Student: The target is ribosome maturation factor RimM from an Ignavibacteriales bacterium, possibly just one domain of it: MNDFYLIAKILSAGKDGFVKVRLVPGLNINLDSIKFLFVDFWEQKKAIELEESFNLKQSVFLKFKNFDDDRDISVFIGRNIFVSTNDFEKVVSDVFINQNLIGSKVYRGQDLLGTVTDYFETPANPVIEISEEGGTNFLIPYVDSVFEKIDAENKILILNSDFGIDDDED

The starting design is a 73-residue minibinder: SSLTEEEKEEQREYIRRLRRVVSGLSKMLGKLRKRLAKAKSDSKRAFTARMIGYVIKNIIATEEAIEEMEKEL

Predicted structure:
């Protein structure tokens, strides 16, 4: 069983010791309650204290305690960031909701249509990818009117009964 | 230049993801147009028309964003 949850990848150095990161798609975690993040160093996860975080546009920026300039932070670039199982349980509703979308079962009525395999941020509405058993994939807008029910906690999405993906007769 | 090499590669990856969105939504648009033509109930026609609107808006906005980001590469 995995004791850590992947939450982000460190992309580049920012200003004043911050690093720019990309979150796992759909992740909306409140990092203010998290004291330690784990960074992947050659297959070893090392605990690094989080000092500060903020969002800017589509990007998230993190400041690690005692890593104050570009020289200090260069070792982080390209590495993955995880949270511990303990911290995951502490904020599970936020993290679990965001990560639960991937792997959600998608139904039309009682028929299982497929599983959510990707989530795309776009300049307009978000889009999800649904993979059917049998290998076909399709994308749909992730907006509330598409769905009769969105139950991210239980990983269940039920499409609006008026939304036909396959050639269902009317 | 305004972008580092790492920022350019991140932008290229985001552009690749957005192109997948445009491609997938264009396929869905074709299906929705067929459904609109075949829909017999007012509820299905209204729903289908609304979905076409979301898809077209997203395709246009996403294509414009791709064009703007490509100018920086």
């Amino acid at each position: 069983m995995n004791d850590f949850y992947l939450i982000a990848k460190i992309l580049s150095a920012g200003k004043d010791g911050f690093v720019k990161v990309r979150l796992v798609p759909g992740l909306n975690i409140n990092l203010d309650s998290i004291k330690f993040l784990f960074v992947d160093f050659w297959e070893q996860k090392k605990a690094i204290e989080l000092e500060e975080s903020f969002n800017l546009k589509q990007s998230v920026f993190l400041k690690f305690k005692n890593f104050d300039d570009d020289r200090d932070i260069s070792v982080f670039i390209g590495r993955n960031i995880f949270v511990s199982t303990n911290d995951f349980e502490k904020v599970v509703s936020d993290v679990f909701i965001n990560q639960n979308l991937i792997g959600s079962k998608v139904y039309r009525g009682q028929d299982l249509l497929g599983t959510v395999t990707d989530y795309f941020e776009t300049p307009a509405n978000p889009v999800i990818e649904i993979s059917e058993e049998g290998g076909t994939n399709f994308l749909i807008p992730y907006v509330d009117s598409v769905f009769e029910k969105i139950d991210a906690e239980n990983k269940i999405l039920i499409l609006n009964s008026d939304f036909g993906i396959d050639d269902d007769e009317d | 230049s305004s972008l580092t090499e790492e920022e350019k590669e991140e932008q290229r990856e985001y552009i690749r993801r957005l192109r997948r969105v445009v491609s997938g939504l264009s396929k869905m648009l074709g299906k929705l147009r067929k459904r609109l033509a075949k829909a017999k109930s007012d509820s299905k026609r209204a729903f289908t028309a609304r979905m076409i609107g979301y898809v077209i808006k997203n395709i246009i906005a996403t294509e414009e964003a791709i064009e703007e980001m490509e100018k920086e590469l």

Where do they meet?

Tutor: Two binder helices lie against target strands and loops spanning roughly Asp118 to Ile165. That surface offers acidic groups, including Asp118, Glu129 and Asp162, and nonpolar side chains such as Phe120, Val127, Pro141 and Phe163. Every structure and binding effect we discuss is computed rather than measured.

Student: What does the first candidate, R17Q, do?

Tutor: Predicted affinity falls sharply. Arg17, on binder helix 1, forms a salt bridge with target Asp118, hydrogen-bonds to the backbone of Tyr119 and rests against Phe120. Glutamine keeps only the Phe120 contact, and binder Val21 loses target Thr122. A shorter, neutral side chain apparently cannot replace arginine's charge and reach.

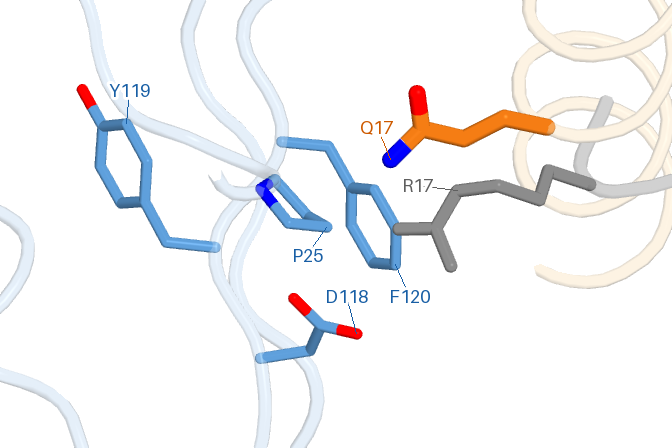
R17Q near target Asp118, Tyr119 and Phe120, with the old side chain gray, the new one orange and target residues blue. Only one of the repeated predictions is pictured each time, with dashes for its possible hydrogen bonds; the text goes by what most predictions agree on, which may be fewer bonds.

Student: How about an aromatic there, R17Y?

Tutor: It is predicted to be strongly deleterious. The candidate has no reliable docked arrangement, so its contacts are unknown. Tyrosine cannot form the salt bridge to target Asp118, which may be part of the reason.

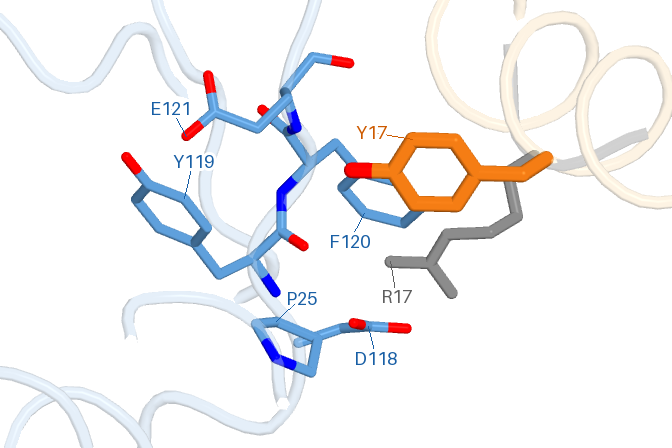
R17Y laid onto the earlier design's pose, near target Asp118, Tyr119, Phe120 and Glu121.

Student: What about Y54M, on helix 2?

Tutor: Predicted affinity falls. Tyr54 lies against target Val143, while methionine touches both Val143 and Pro141. But the binder shifts: despite new polar contacts elsewhere, its Phe47 and Met51 both lose target Val146. The rigid ring may help seat the helix in a way a flexible chain does not.

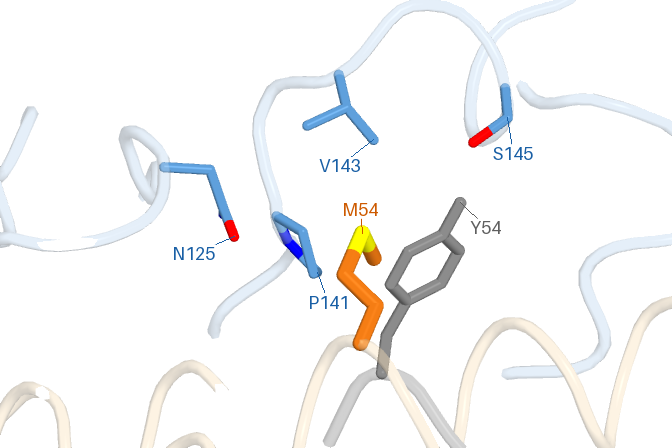
Y54M with target Asn125, Pro141, Val143 and Ser145.

Student: And R17V?

Tutor: The predicted loss of affinity is large. Valine still touches target Phe120 but cannot bond to Asp118 or Tyr119. Binder Arg20 also loses its bridge to Asp118, and Val21 its contact with target Thr122, suggesting that Arg17 helps position its neighbours.

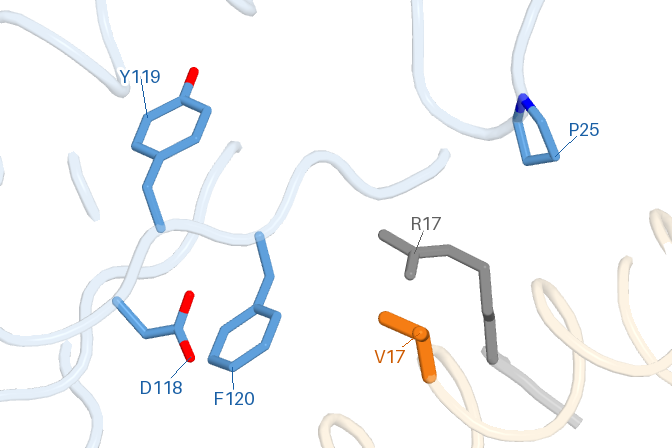
R17V beside target Asp118, Tyr119 and Phe120.

Student: What happens when K44G removes a side chain?

Tutor: That is predicted to be neutral, so the starting design remains the running best. Lys44, on helix 2, leans on target Asp162 without a salt bridge, and glycine only grazes it. The contact seems dispensable, even with opposite charges so close.

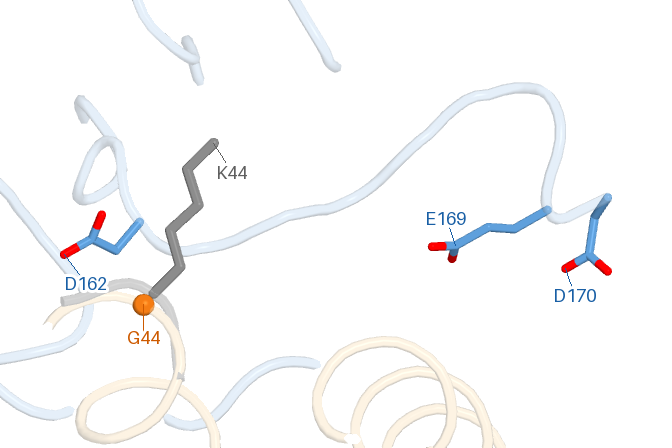
K44G with target Asp162, Glu169 and Asp170.

Student: And adding a methyl group, with G24A?

Tutor: Predicted affinity drops steeply, and no dependable pose emerges. Gly24, on helix 1, makes only glancing contact with target Leu139. Alanine usually suits a helix better, so my inference is that the helix passes too close to the target to admit a side chain.

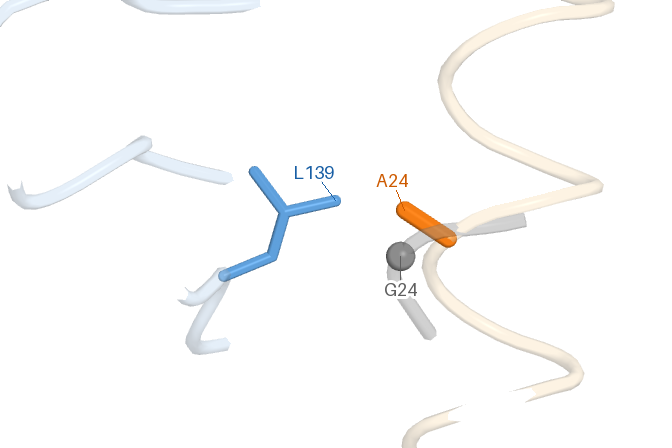
G24A beside target Leu139.

Student: How does Q11D fare?

Tutor: Predicted affinity rises, and this candidate becomes the running best. Neither glutamine nor aspartate at this helix 1 position holds a lasting contact with the target. Binder Tyr14 newly touches target Lys57, so the effect may be indirect, but the contacts do not really explain it.

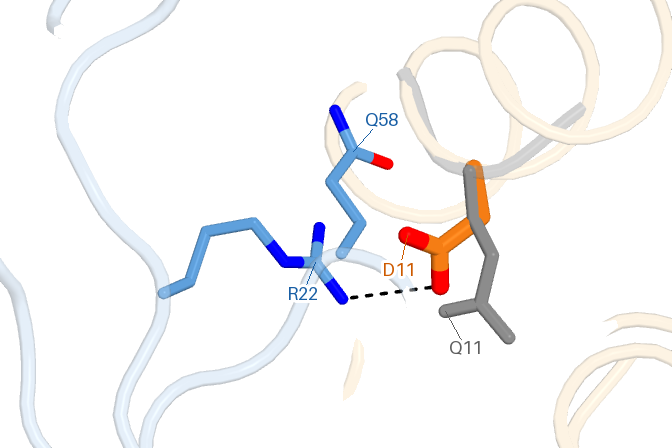
Q11D, with the old binder laid onto the new pose, near target Arg22 and Gln58.

Student: With Asp11 carried forward, what does L25F do?

Tutor: It is predicted to be highly deleterious. Leu25, on helix 1, fits against target Val127 and Leu139. Phenylalanine keeps both and adds Ile140 and Pro141. However, binder Arg17 loses its hydrogen bond to target Tyr119, while binder Arg20 and Met28 lose target Phe120 and Phe138, respectively. The larger ring probably gains its contacts by displacing the rest of the helix.

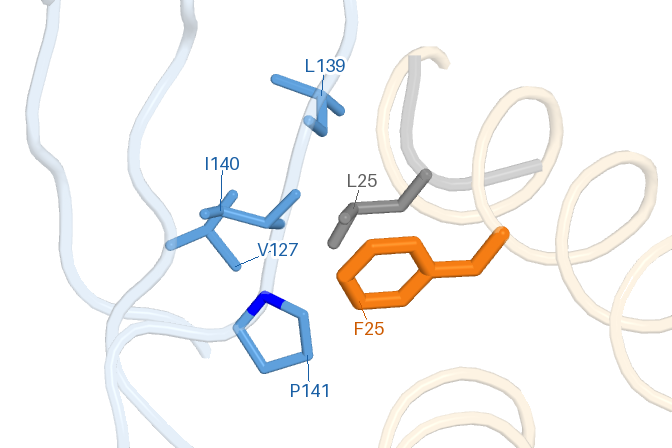
L25F among target Val127, Leu139, Ile140 and Pro141.

Student: What about reversing a charge with E10R?

Tutor: Predicted affinity holds steady, and the edit is not kept. In the running best, Glu10 on helix 1 only brushes target Arg22 and Gln58, and arginine finds no stable partner. Binder Glu7 gains a salt bridge to target Lys9 and binder Tyr14 changes partners, suggesting a loosely held edge of the interface.

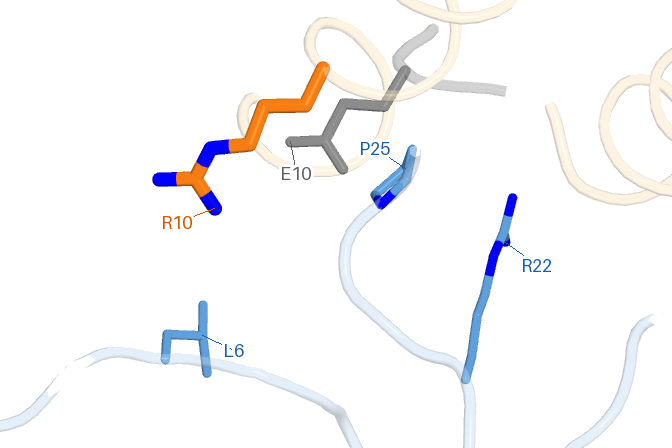
E10R with target Leu6, Arg22 and Pro25.

Student: And E72N, at the end of helix 2?

Tutor: The prediction is neutral, so Glu72 stays. Its salt bridge to target Lys57 disappears, and asparagine makes no persistent contact. A bridge at a helix tip is probably exposed to water and worth little.

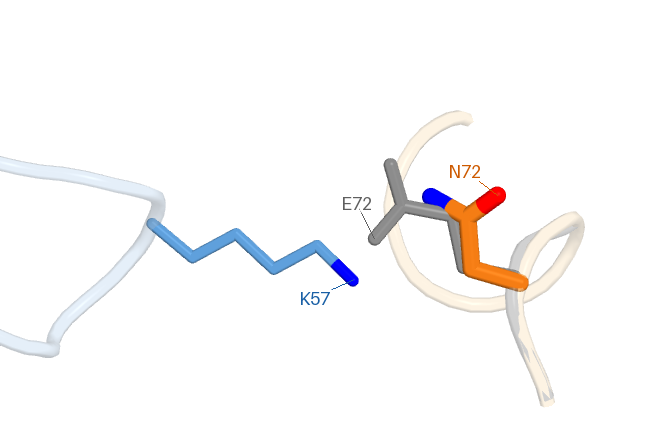
E72N, with the old binder laid onto the new pose, near target Lys57.

Student: What does L32K bring?

Tutor: A fall in predicted affinity. Leu32, on helix 1, sits against target Phe163. Lysine retains that contact and adds a hydrogen bond to the Gly164 backbone, but binder Met28 trades target Phe138 for Pro141, and binder Val55 loses Pro141. A charge beside this nonpolar patch may cost more than the new bond returns.

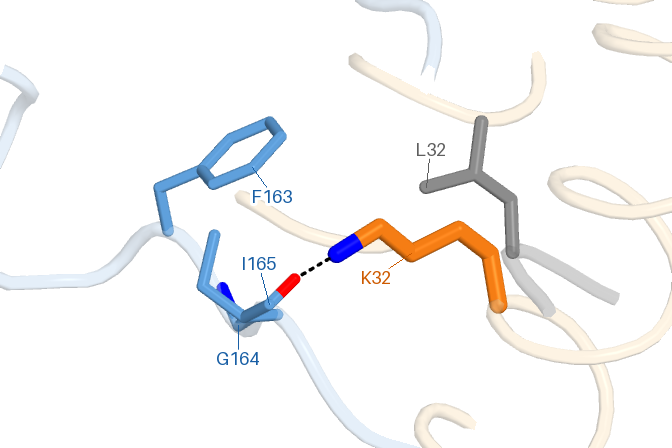
L32K beside target Phe163, Gly164 and Ile165.

Student: One turn further along, what about R35N?

Tutor: This edit is predicted to be beneficial, and it joins Q11D in the running best. Before the edit, Arg35 merely rests on target Gly164, whereas asparagine hydrogen-bonds to that residue's backbone. A short amide plausibly suits this loop because it can bond while giving up less flexibility than arginine.

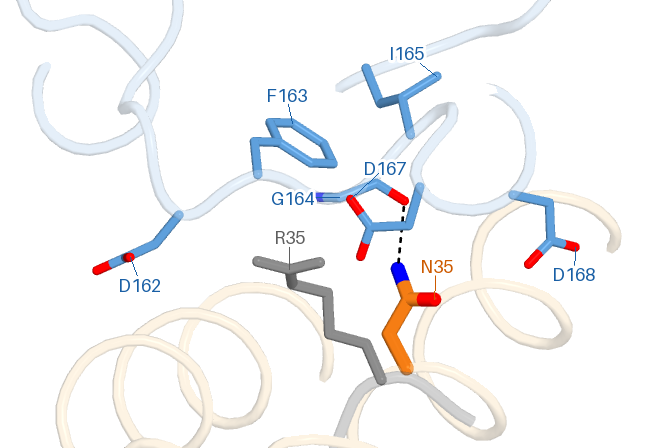
R35N near the target stretch from Asp162 to Asp168, including Gly164.

Student: On that background, how does M69L do?

Tutor: Predicted affinity is essentially unchanged, so Met69 stays. Methionine, late in helix 2, has no consistent target contact, while leucine touches target Lys57. This peripheral packing apparently adds little.

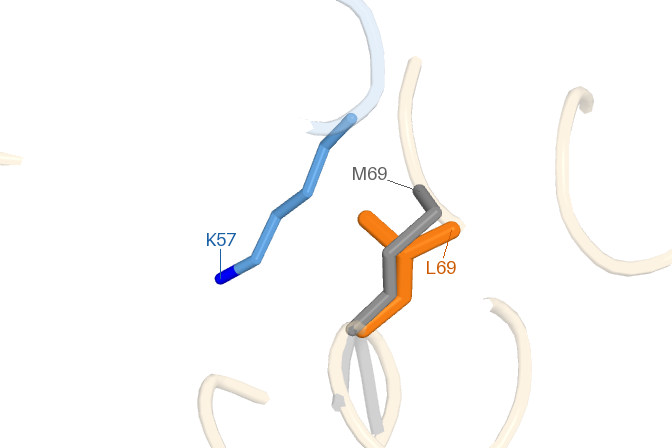
M69L, with the old binder laid onto the new pose, near target Lys57.

Student: And T62D?

Tutor: It is predicted to be neutral and is not carried forward. Threonine and aspartate at this helix 2 position both just skim target Thr122 and Pro123, probably leaving the charge in water. Binder Leu18 and Val21 gain contacts with target Thr122 and Val127, respectively, without a net benefit.

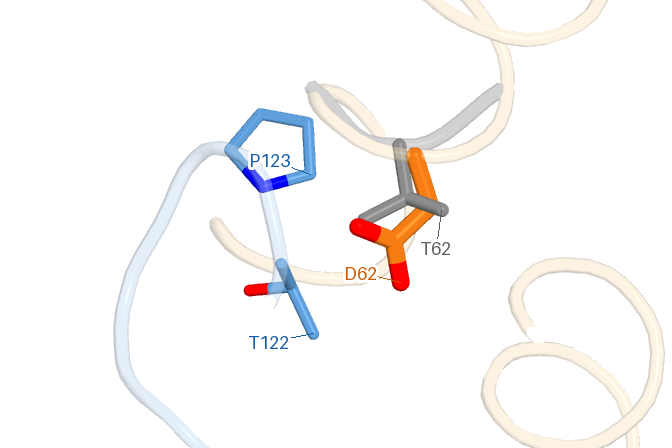
T62D beside target Thr122 and Pro123.

Student: What follows from N58L?

Tutor: Predicted affinity falls a long way. Asn58, on helix 2, hydrogen-bonds to target Thr122 and the Asn125 backbone, and nestles against Thr122 and Ala124. Leucine is similar in size but cannot make those bonds, and touches Pro141 instead. Despite some new contacts elsewhere, binder Leu25 loses target Val127 and binder Phe47 loses target Val146. The amide likely fixes the binder's position against this loop.

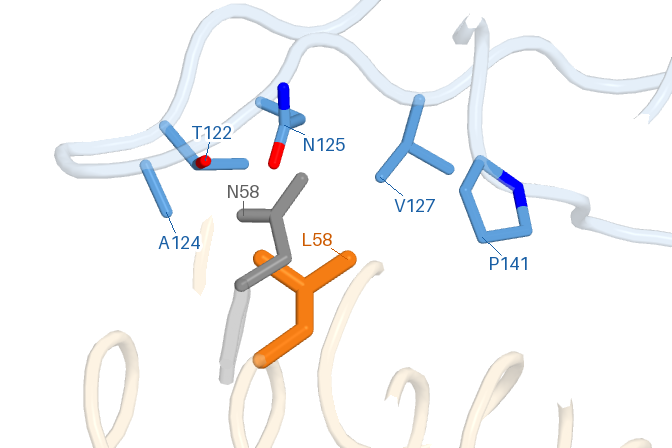
N58L with target Thr122, Ala124, Asn125, Val127 and Pro141.

Student: How about M28I?

Tutor: The edit is predicted to be deleterious. Met28, on helix 1, contacts target Phe138 and Phe163. Isoleucine makes only faint contact with Phe138, Leu139 and Ile165, and binder Leu25 loses target Leu139. Both side chains are nonpolar, so methionine's longer, unbranched shape seems to be what reaches the two rings.

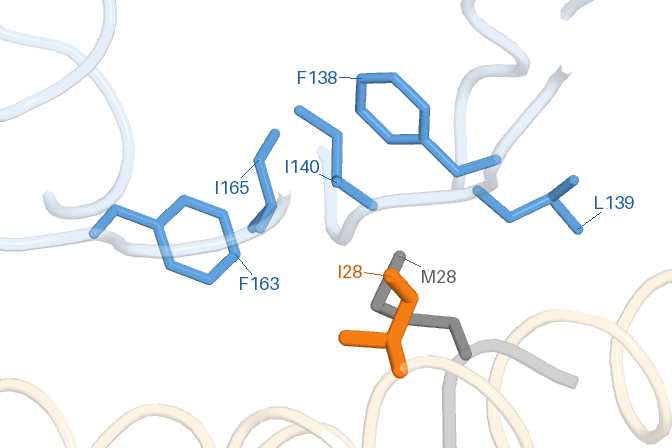
M28I among target Phe138, Leu139, Ile140, Phe163 and Ile165.

Student: And R17A?

Tutor: Predicted affinity falls, though less than with the other replacements here. Alanine keeps target Phe120 but loses the bonds to Asp118 and Tyr119, and binder Val21 again loses target Thr122. None of the four replacements carries arginine's positive charge, a likely shared cause. The contacts do not explain why alanine costs less.

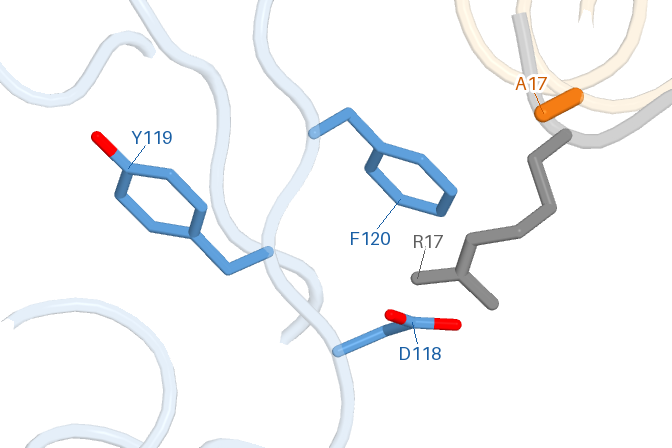
R17A beside target Asp118, Tyr119 and Phe120.

Student: Which design is best overall?

Tutor: Q11D+R35N, which has higher predicted affinity than the start and a confidently modelled interface: SSLTEEEKEEDREYIRRLRRVVSGLSKMLGKLRKNLAKAKSDSKRAFTARMIGYVIKNIIATEEAIEEMEKEL

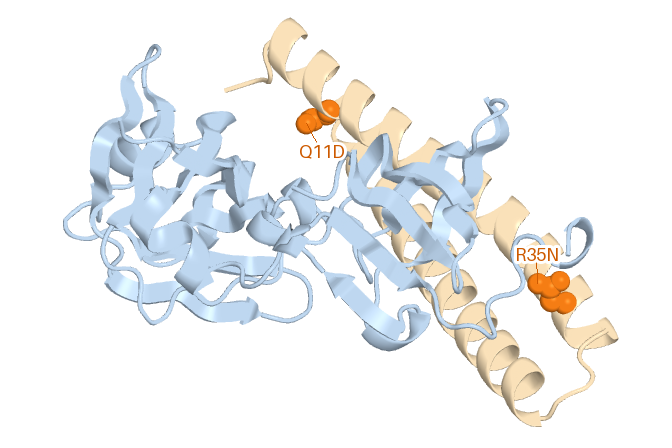
The whole final complex, with the target pale blue, the binder pale orange and the side chains that differ from the start as orange spheres.

Student: So what does this target want from a binder?

Tutor: The predictions favor nonpolar packing held in place by specific polar bonds. The binder's polar anchors are Arg17, reaching target Asp118 and the Tyr119 backbone, and Asn58, bonding to the target loop at Thr122 and Asn125. Asparagine is also favored at binder position 35, facing target Gly164, and aspartate at 11, for unclear reasons.

For packing, they favor glycine at binder position 24, leucine at 25 against target Val127 and Leu139, methionine at 28 against Phe138 and Phe163, leucine at 32 and tyrosine at 54. Binder Arg20, Val21, Phe47, Met51 and Val55 also line the interface, though no edit tests them. Binder positions 10, 44, 62, 69 and 72 each tolerate the one substitution tried.

They disfavor removing either anchor's bonding groups, adding bulk at 24 or 25, branching at 28, a positive charge at 32 and a flexible chain in place of the ring at 54. An extra contact is no guide by itself when the neighbouring residues lose theirs.